A leucine on one strand of the target is touched by all three binding loops of the starting nanobody. The target is a DUF3006 domain-containing protein from a Clostridiales bacterium. All structures and binding effects described here are computed, and none has been measured.

Target sequence: MIDRFLSYSLRWACPIKLVYLQDGQMKTGNITVVSLGEDSFEYTTARKKTPQTMQVADVLAASYARGDDGDTLKKERQAQEKETDEG

Starting nanobody: QVQLQESGGGLVQAGDSLRLSCAASGRTSSILFMGWFRQAPGKEREFVAGITTYKGITHYADFVKGRFTISRDNVKNTVYLQMNSLKPEDTAVYYCAALTSTTTGLSGDIFIYWGQGTQVTVSS

Computed backbone of the complex, before any changes:
């Protein structure tokens, strides 16, 4: 489930909400994934556009950002754009 | 709304084991993650171990490696922390925590619920 949200954020270049560990402390915030590795990922935030790195093991929970309805509308838009590009 | 009830704390000697339990009630279908944090006097609350609802992925703090094991009973909505080879530095109040999300189609909120804590004291 967490990896699906990381992939979603990377694919659509959009923020997701994470709860994660930093120095043994629980943190919550919106992040946008910019690259995704096997054990870690790079991300940006609204306050810091320079990519930072987080270990996947430090993520405790993820969800869509407030106001984001998930994959459905983005998949429909992508299908429409793909139809025009290919057609 | 989720309520959490911890149990299993107590006074033990170094090298002993304890098993903590945390039972969740209320809107338990919204729980994404359950885990344990601890707080010793004069220190900040720190993560110990946790487990995700989806696929049961476990997380452990570095100081725990090999000594503590987290598990979950999905029917009872209860997580357990088996603590072996306890040391005096493990003395703390242990808090159960649950991370939840809305299930109503509204997005973007993860909430945290805390139990009241259970004292673990490890004497030398």
């Amino acid at each position: 489930m967490i990896d699906r949200f990381l992939s979603y954020s990377l694919r659509w270049a959009c923020p997701i909400k994470l709860v994660y560990l930093q120095d043994g402390q629980m943190k919550t915030g919106n992040i946008t994934v910019v690259s995704l590795g096997e054990d870690s990922f790079e991300y940006t935030t609204a306050r810091k556009k320079t990519p930072q790195t987080m270990q996947v093991a430090d993520v405790l929970a993820a969800s869509y950002a407030r106001g984001d309805d998930g994959d459905t509308l983005k998949k429909e838009r992508q299908a429409q754009e793909k139809e025009t590009d290919e057609g | 709304q989720v309520q959490l009830q911890e149990s299993g704390g107590g006074l033990v000697q170094a090298g002993d084991s304890l098993r903590l339990s945390c039972a969740a009630s209320g809107r338990t279908s919204s729980i994404l993650f359950m885990g344990w944090f601890r707080q010793a006097p004069g220190k900040e609350r720190e993560f110990v171990a946790g487990i995700t609802t989806y696929k049961g992925i476990t997380h452990y703090a570095d100081f725990v490696k090999g000594r503590f094991t987290i598990s979950r009973d999905n029917v009872k909505n209860t997580v357990y922390l088996q603590m072996n080879s306890l040391k005096p530095e493990d003395t703390a109040v242990y808090y159960c925590a649950a991370l939840t999300s809305t299930t109503t189609g509204l997005s973007g909120d993860i909430f945290i619920y805390w139990g009241q804590g259970t004292q673990v004291t490890v004497s030398s």

Residues are numbered sequentially along each chain, without an antibody numbering scheme. The leucine is target L60, met by binder F33 (CDR1), H59 (CDR2) and L99 (CDR3). Binder I110 lies across target V19 and A61 to S63, binder D109 pairs with target K17 and R66, and the framework reaches target L21 and M26.

## Step 1: L99D and D109N

With L99D and D109N in CDR3, predicted affinity is far lower. No reliable binding arrangement emerges, so the new contacts are unknown. Binder L99 originally rests on target V19, L60 and A61, a nonpolar patch that should suit aspartate poorly, while asparagine lacks the charge behind the salt bridges of binder D109. Either change could be responsible.

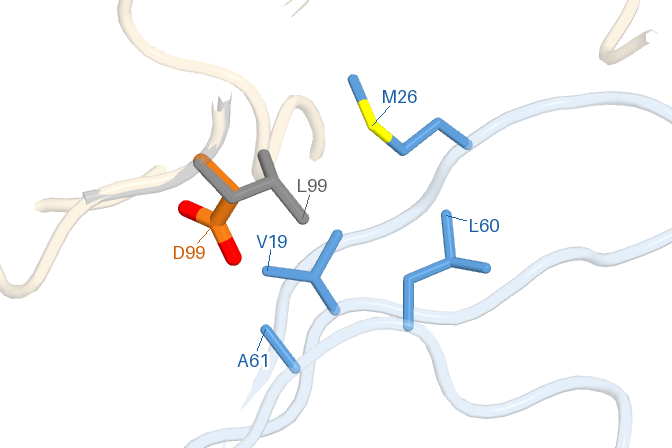
L99D, with the variant laid onto the earlier pose, near target V19, M26, L60 and A61 (old side chain gray, new orange, target blue). Each close-up shows one of several predicted models, with close polar atoms joined by dashes; the discussion ignores those that don't recur across predictions.

## Step 2: L32D and S101T

The pairing of L32D in CDR1 and S101T in CDR3 outperforms the starting design in silico. Binder residue 32 gives up its packing against target A61 and only brushes L60 and A61, while T101 makes a faint new contact with target A61 and A62.

Elsewhere, binder I57, H59 and L99 gain contacts with target A57, L21 and M26, respectively, and binder Y54 leaves target M1. A small resettling of the interface may explain the gain. Both changes are kept, making this the best design so far.

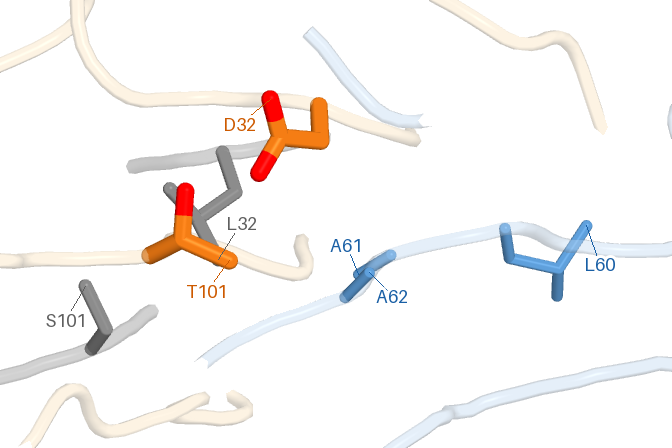
L32D and S101T beside target L60, A61 and A62.

## Step 3: F33Y and I112L

Combining F33Y in CDR1 with I112L in CDR3 gives much lower predicted affinity. Tyrosine still lies against target L60, and leucine grazes target M26 as isoleucine did. The added hydroxyl may be costly in nonpolar surroundings, but the contacts do not explain the drop. Neither change is kept.

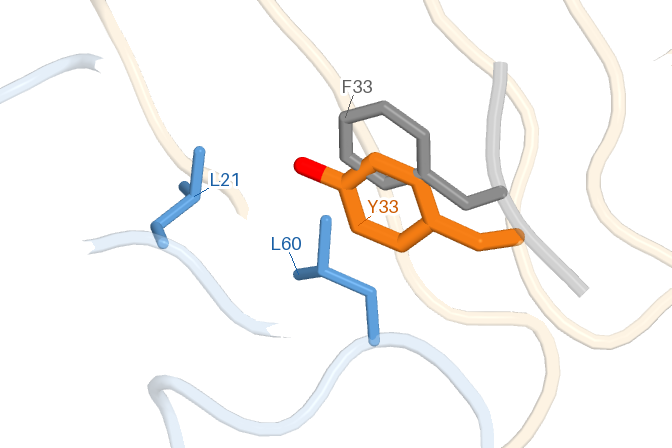
F33Y with target L21 and L60.

## Step 4: F33R and L99T

A variant carrying F33R and L99T underperforms badly in silico and is dropped. Binder R33 stays against target L60 and hydrogen-bonds to the backbone of target V59. Binder T99 bonds to the backbone of target L60 but loses leucine's packing with target V19, M26 and L60. Neighboring contacts also shift, with binder I57 leaving target A57. The new hydrogen bonds apparently do not repay the lost nonpolar cover.

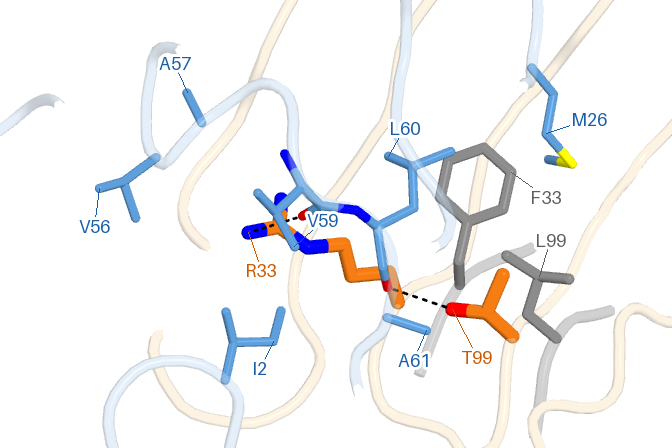
L99T and F33R among target residues including M26, V59, L60 and A61.

## Step 5: D109E and I110L

When D109E and I110L enter CDR3 together, predicted affinity falls steeply. Glutamate loses the salt bridge to target R66 and finds no lasting partner. Binder I110 spans target K17 to V19 and A61 to S63, whereas leucine retains only K17, V19 and S63. Moving the side chain's branch point may spoil the fit across these strands. The pair is discarded.

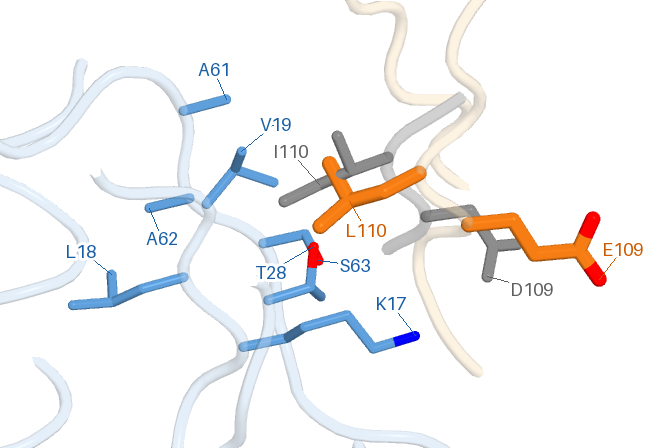
I110L and D109E near target K17 to V19 and A61 to S63.

## Step 6: G108T

On its own, G108T in CDR3 underperforms the best design so far in silico. Glycine only skims target S63 and Y64, while threonine sits against target F5 and S63, so added contact brings no benefit. The loop may need glycine's backbone freedom, and glycine stays.

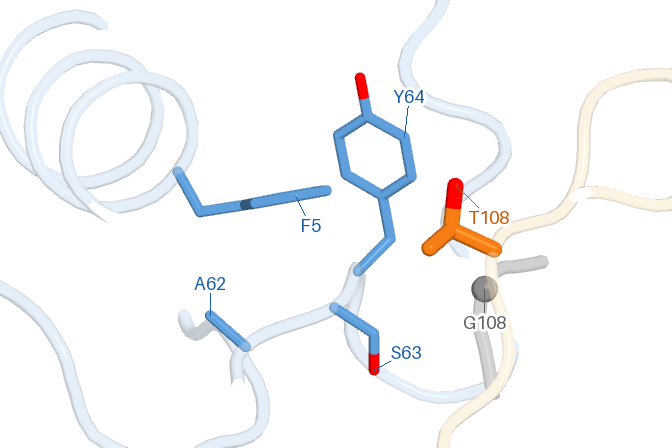
G108T with target F5, A62, S63 and Y64.

## Step 7: D109S

Predicted affinity is lower with D109S in CDR3. The short, neutral serine cannot form aspartate's salt bridge with target R66 and makes only a glancing contact with target S63. Losing the charge pair is the likely cost, and aspartate is retained.

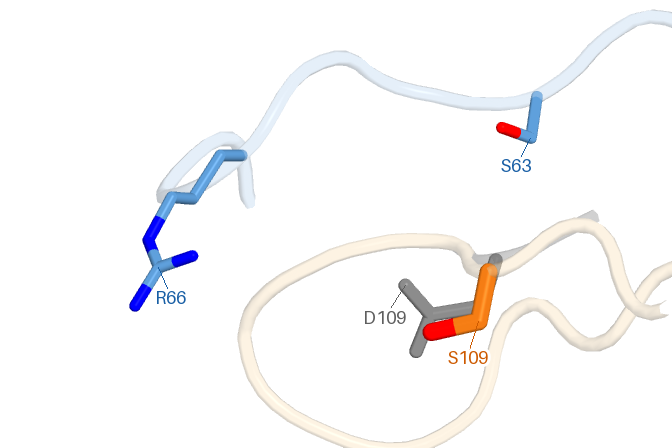
D109S beside target S63 and R66.

## Step 8: I57G

The CDR2 change I57G lowers predicted affinity. Binder I57 covers target A57, a small nonpolar residue in a helix, which glycine cannot reach. Binder T52 and Y54 gain contacts with target L60 and I2, but these seem not to compensate. Isoleucine remains.

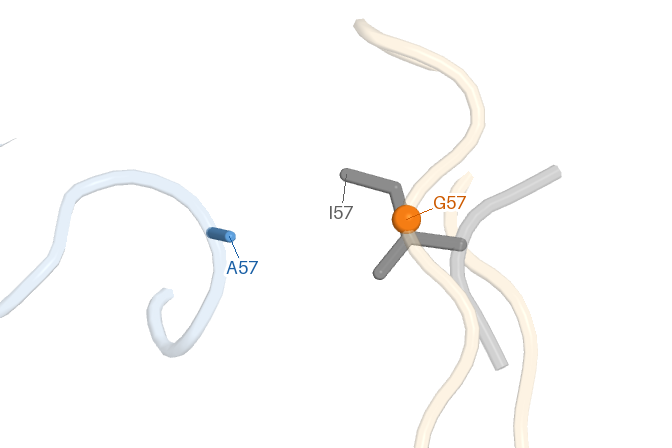
I57G opposite target A57.

## Step 9: T52G and G108N

Together, T52G in CDR2 and G108N in CDR3 underperform in silico. Binder residue 52 loses its light touch on target L60. Binder N108 leans on target Y64 and hydrogen-bonds to the backbone of target D68. The result fits a preference for glycine at 108, although the lost threonine could also account for it. Neither change carries forward.

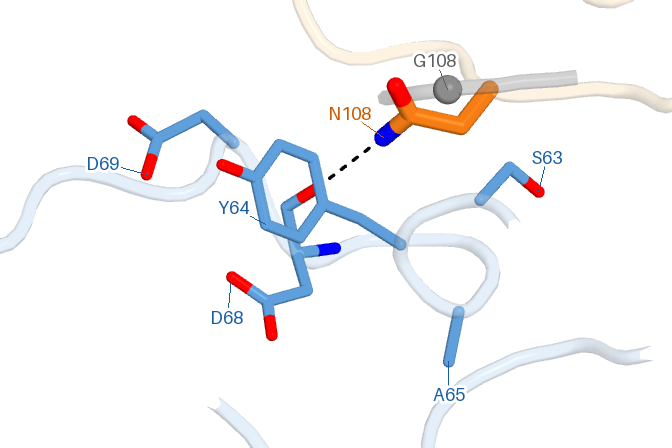
G108N near target S63, Y64, A65, D68 and D69.

## Step 10: D109E

Tried alone, D109E gives lower predicted affinity and is set aside. Glutamate keeps the negative charge, yet loses the bridge to target R66 and merely grazes target S63. Aspartate's length therefore seems to matter as well as its charge. The drop is smaller than in step 5, suggesting that I110L adds a penalty there.

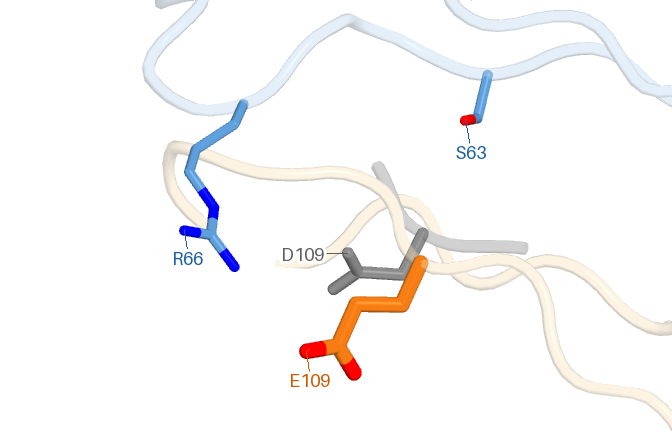
D109E with target S63 and R66.

## Step 11: K55R and I112L

With K55R in CDR2 and I112L in CDR3, the variant outperforms the best design so far in silico and replaces it. Neither lysine nor arginine at binder position 55 holds a contact with the target. Binder L112 now settles against target M26, and binder D109 gains a backbone hydrogen bond to target S63.

Closer nonpolar contact with the methionine is a plausible cause, though the two changes are not separated. Since I112L is tolerated here, F33Y becomes the likelier source of the loss in step 3.

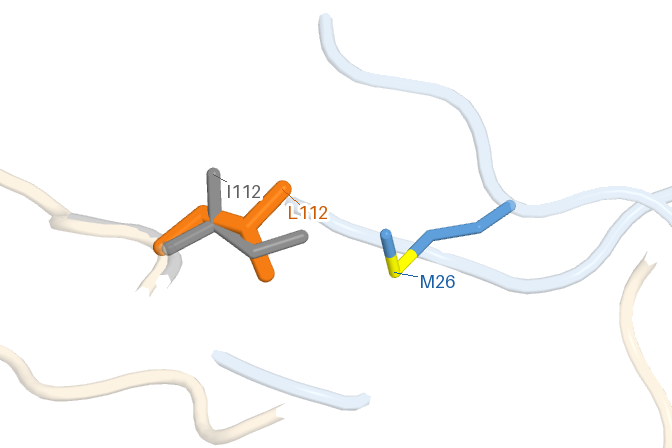
I112L beside target M26.

## Step 12: H59V and I110M

Introducing H59V in CDR2 and I110M in CDR3 sharply reduces predicted affinity. The variant cannot be placed on the target with confidence and is dropped. Binder H59 had touched target L21 and D58 and hydrogen-bonded to the backbone of target A57, a bond that valine's side chain cannot make. Flexible methionine may also replace the compact isoleucine poorly on the target strands.

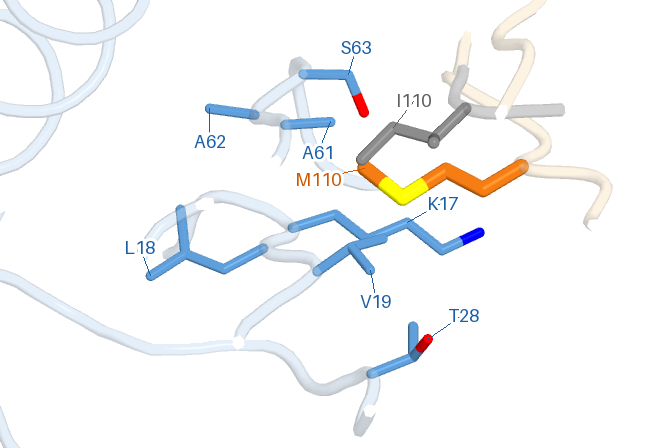
I110M with target residues including K17, V19, A61 and S63.

## Step 13: D32E and L99F

The changes D32E in CDR1 and L99F in CDR3 underperform by a wide margin in silico. Binder E32 reaches target M1 and A61. Binder F99 keeps target V19 and A61 but trades L60 for M26, and the backbone bond from binder D109 to target S63 disappears. The ring may be too bulky for the space leucine fills, though glutamate could contribute. Both are rejected.

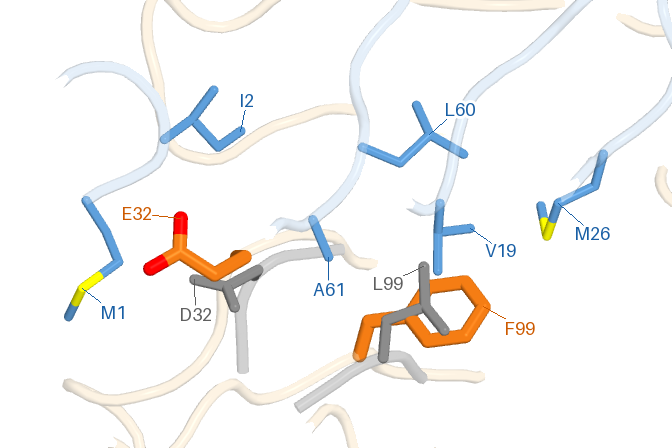
L99F and D32E near target M1, V19, M26, L60 and A61.

## Step 14: H59L and L99A

Predicted affinity is far lower for H59L with L99A, and neither is kept. Binder L59 touches target A57 but lacks histidine's hydrogen bond and its contacts with target L21 and D58. Binder A99 only just reaches target A61, giving up V19 and L60. New framework bonds to target G24 and Q25 apparently cannot offset these losses.

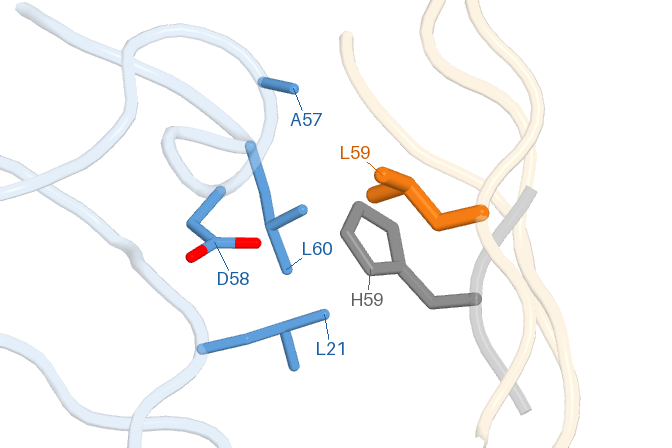
H59L among target L21, A57, D58 and L60.

## Step 15: T102V and G105D

After T102V and G105D in CDR3, predicted affinity is essentially unchanged. The original residues only brush target S63 and Y64, and their replacements make no persistent contact. Some contacts lapse elsewhere, including that of binder L99 with target A61, without evident cost. These positions seem peripheral, and the changes are not adopted.

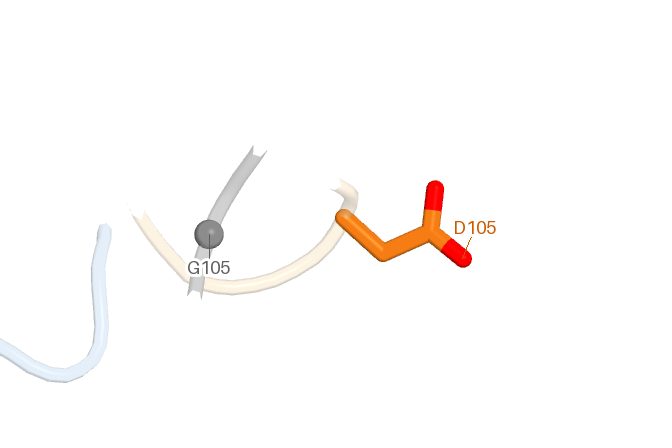
G105D, with the old binder laid onto the new pose and no target residue close enough to draw.

## Step 16: T52V

The single CDR2 change T52V raises predicted affinity and gives a new best design so far. Threonine only skims target V59 and L60, whereas valine rests firmly against L60, and binder Y54 gains contact with target D3. Valine keeps threonine's shape but has a methyl in place of the hydroxyl, which probably suits the nonpolar leucine better.

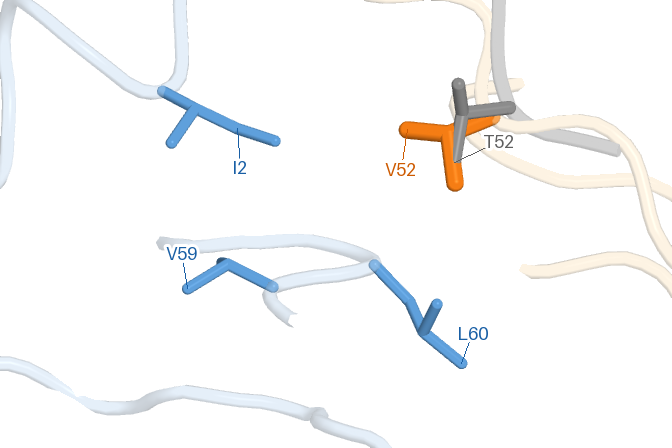
T52V near target I2, V59 and L60.

## Step 17: I57L and L106F

Pairing I57L in CDR2 with L106F in CDR3 underperforms in silico. Binder L57 still covers target A57, and F106 lies against target L73, which leucine only grazed along with target D68 and D69. No clear cause appears in these contacts, and the pair is not kept.

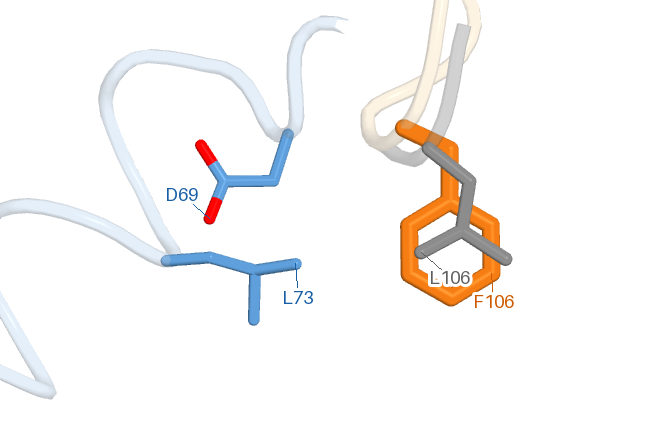
L106F with target D69 and L73.

## Step 18: Y54Q and I110S

A large fall in predicted affinity follows Y54Q in CDR2 and I110S in CDR3, so both are discarded. Binder Q54 exchanges tyrosine's packing against target I2 and D3 for hydrogen bonds to the backbone of target M1 and I2. Binder S110 keeps only faint contact with target K17, V19 and S63. Losing isoleucine's broad cover probably matters, although the tyrosine's share is unknown.

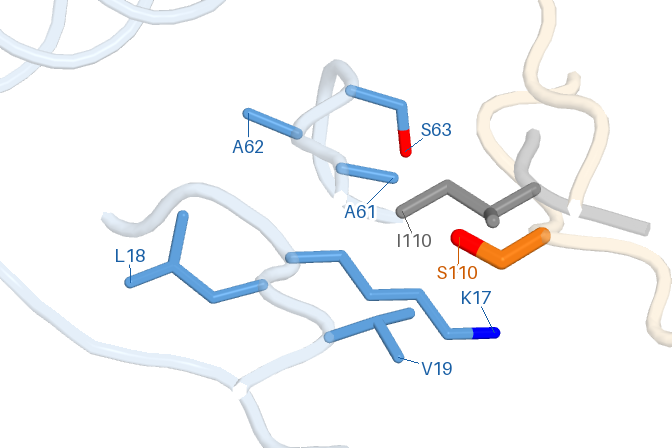
I110S beside target K17 to V19 and A61 to S63.

## The resulting design

The best design overall comes from step 16 and carries L32D, T52V, K55R, S101T and I112L. Its interface is modelled with confidence, and its predicted affinity is far higher than that of the starting nanobody.

Final sequence: QVQLQESGGGLVQAGDSLRLSCAASGRTSSIDFMGWFRQAPGKEREFVAGIVTYRGITHYADFVKGRFTISRDNVKNTVYLQMNSLKPEDTAVYYCAALTTTTTGLSGDIFLYWGQGTQVTVSS

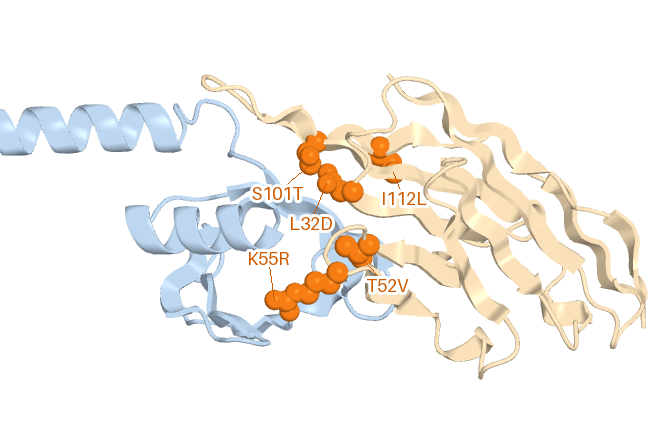
The whole final complex, with the target pale blue, the binder pale orange and side chains that differ from the start as orange spheres.

## What the predictions favor

The predictions favor closely fitted nonpolar side chains on the target's strands. Binder F33, V52 and L99 surround target L60, binder I110 spans target K17 to V19 and A61 to S63, and binder F37 and L112 meet target M26. Valine at 52 is the only gain traced to a single change. Every variant replacing binder F33, H59, L99 or I110 fares far worse in silico, although each carries two changes.

Around this core, the predictions favor binder I57 over target A57, histidine at binder 59 for its bond to that residue's backbone, and glycine at binder 108. Binder 109 appears to need aspartate, which pairs with target R66 in earlier designs and K17 in the final one.

The changes to avoid, on this computed evidence, are those that put polar groups into the nonpolar core, shrink, enlarge or reshape binder L99 and I110, or neutralize or lengthen binder D109. Extra hydrogen bonds and peripheral contacts do not appear to make up for a poorer fit at the center.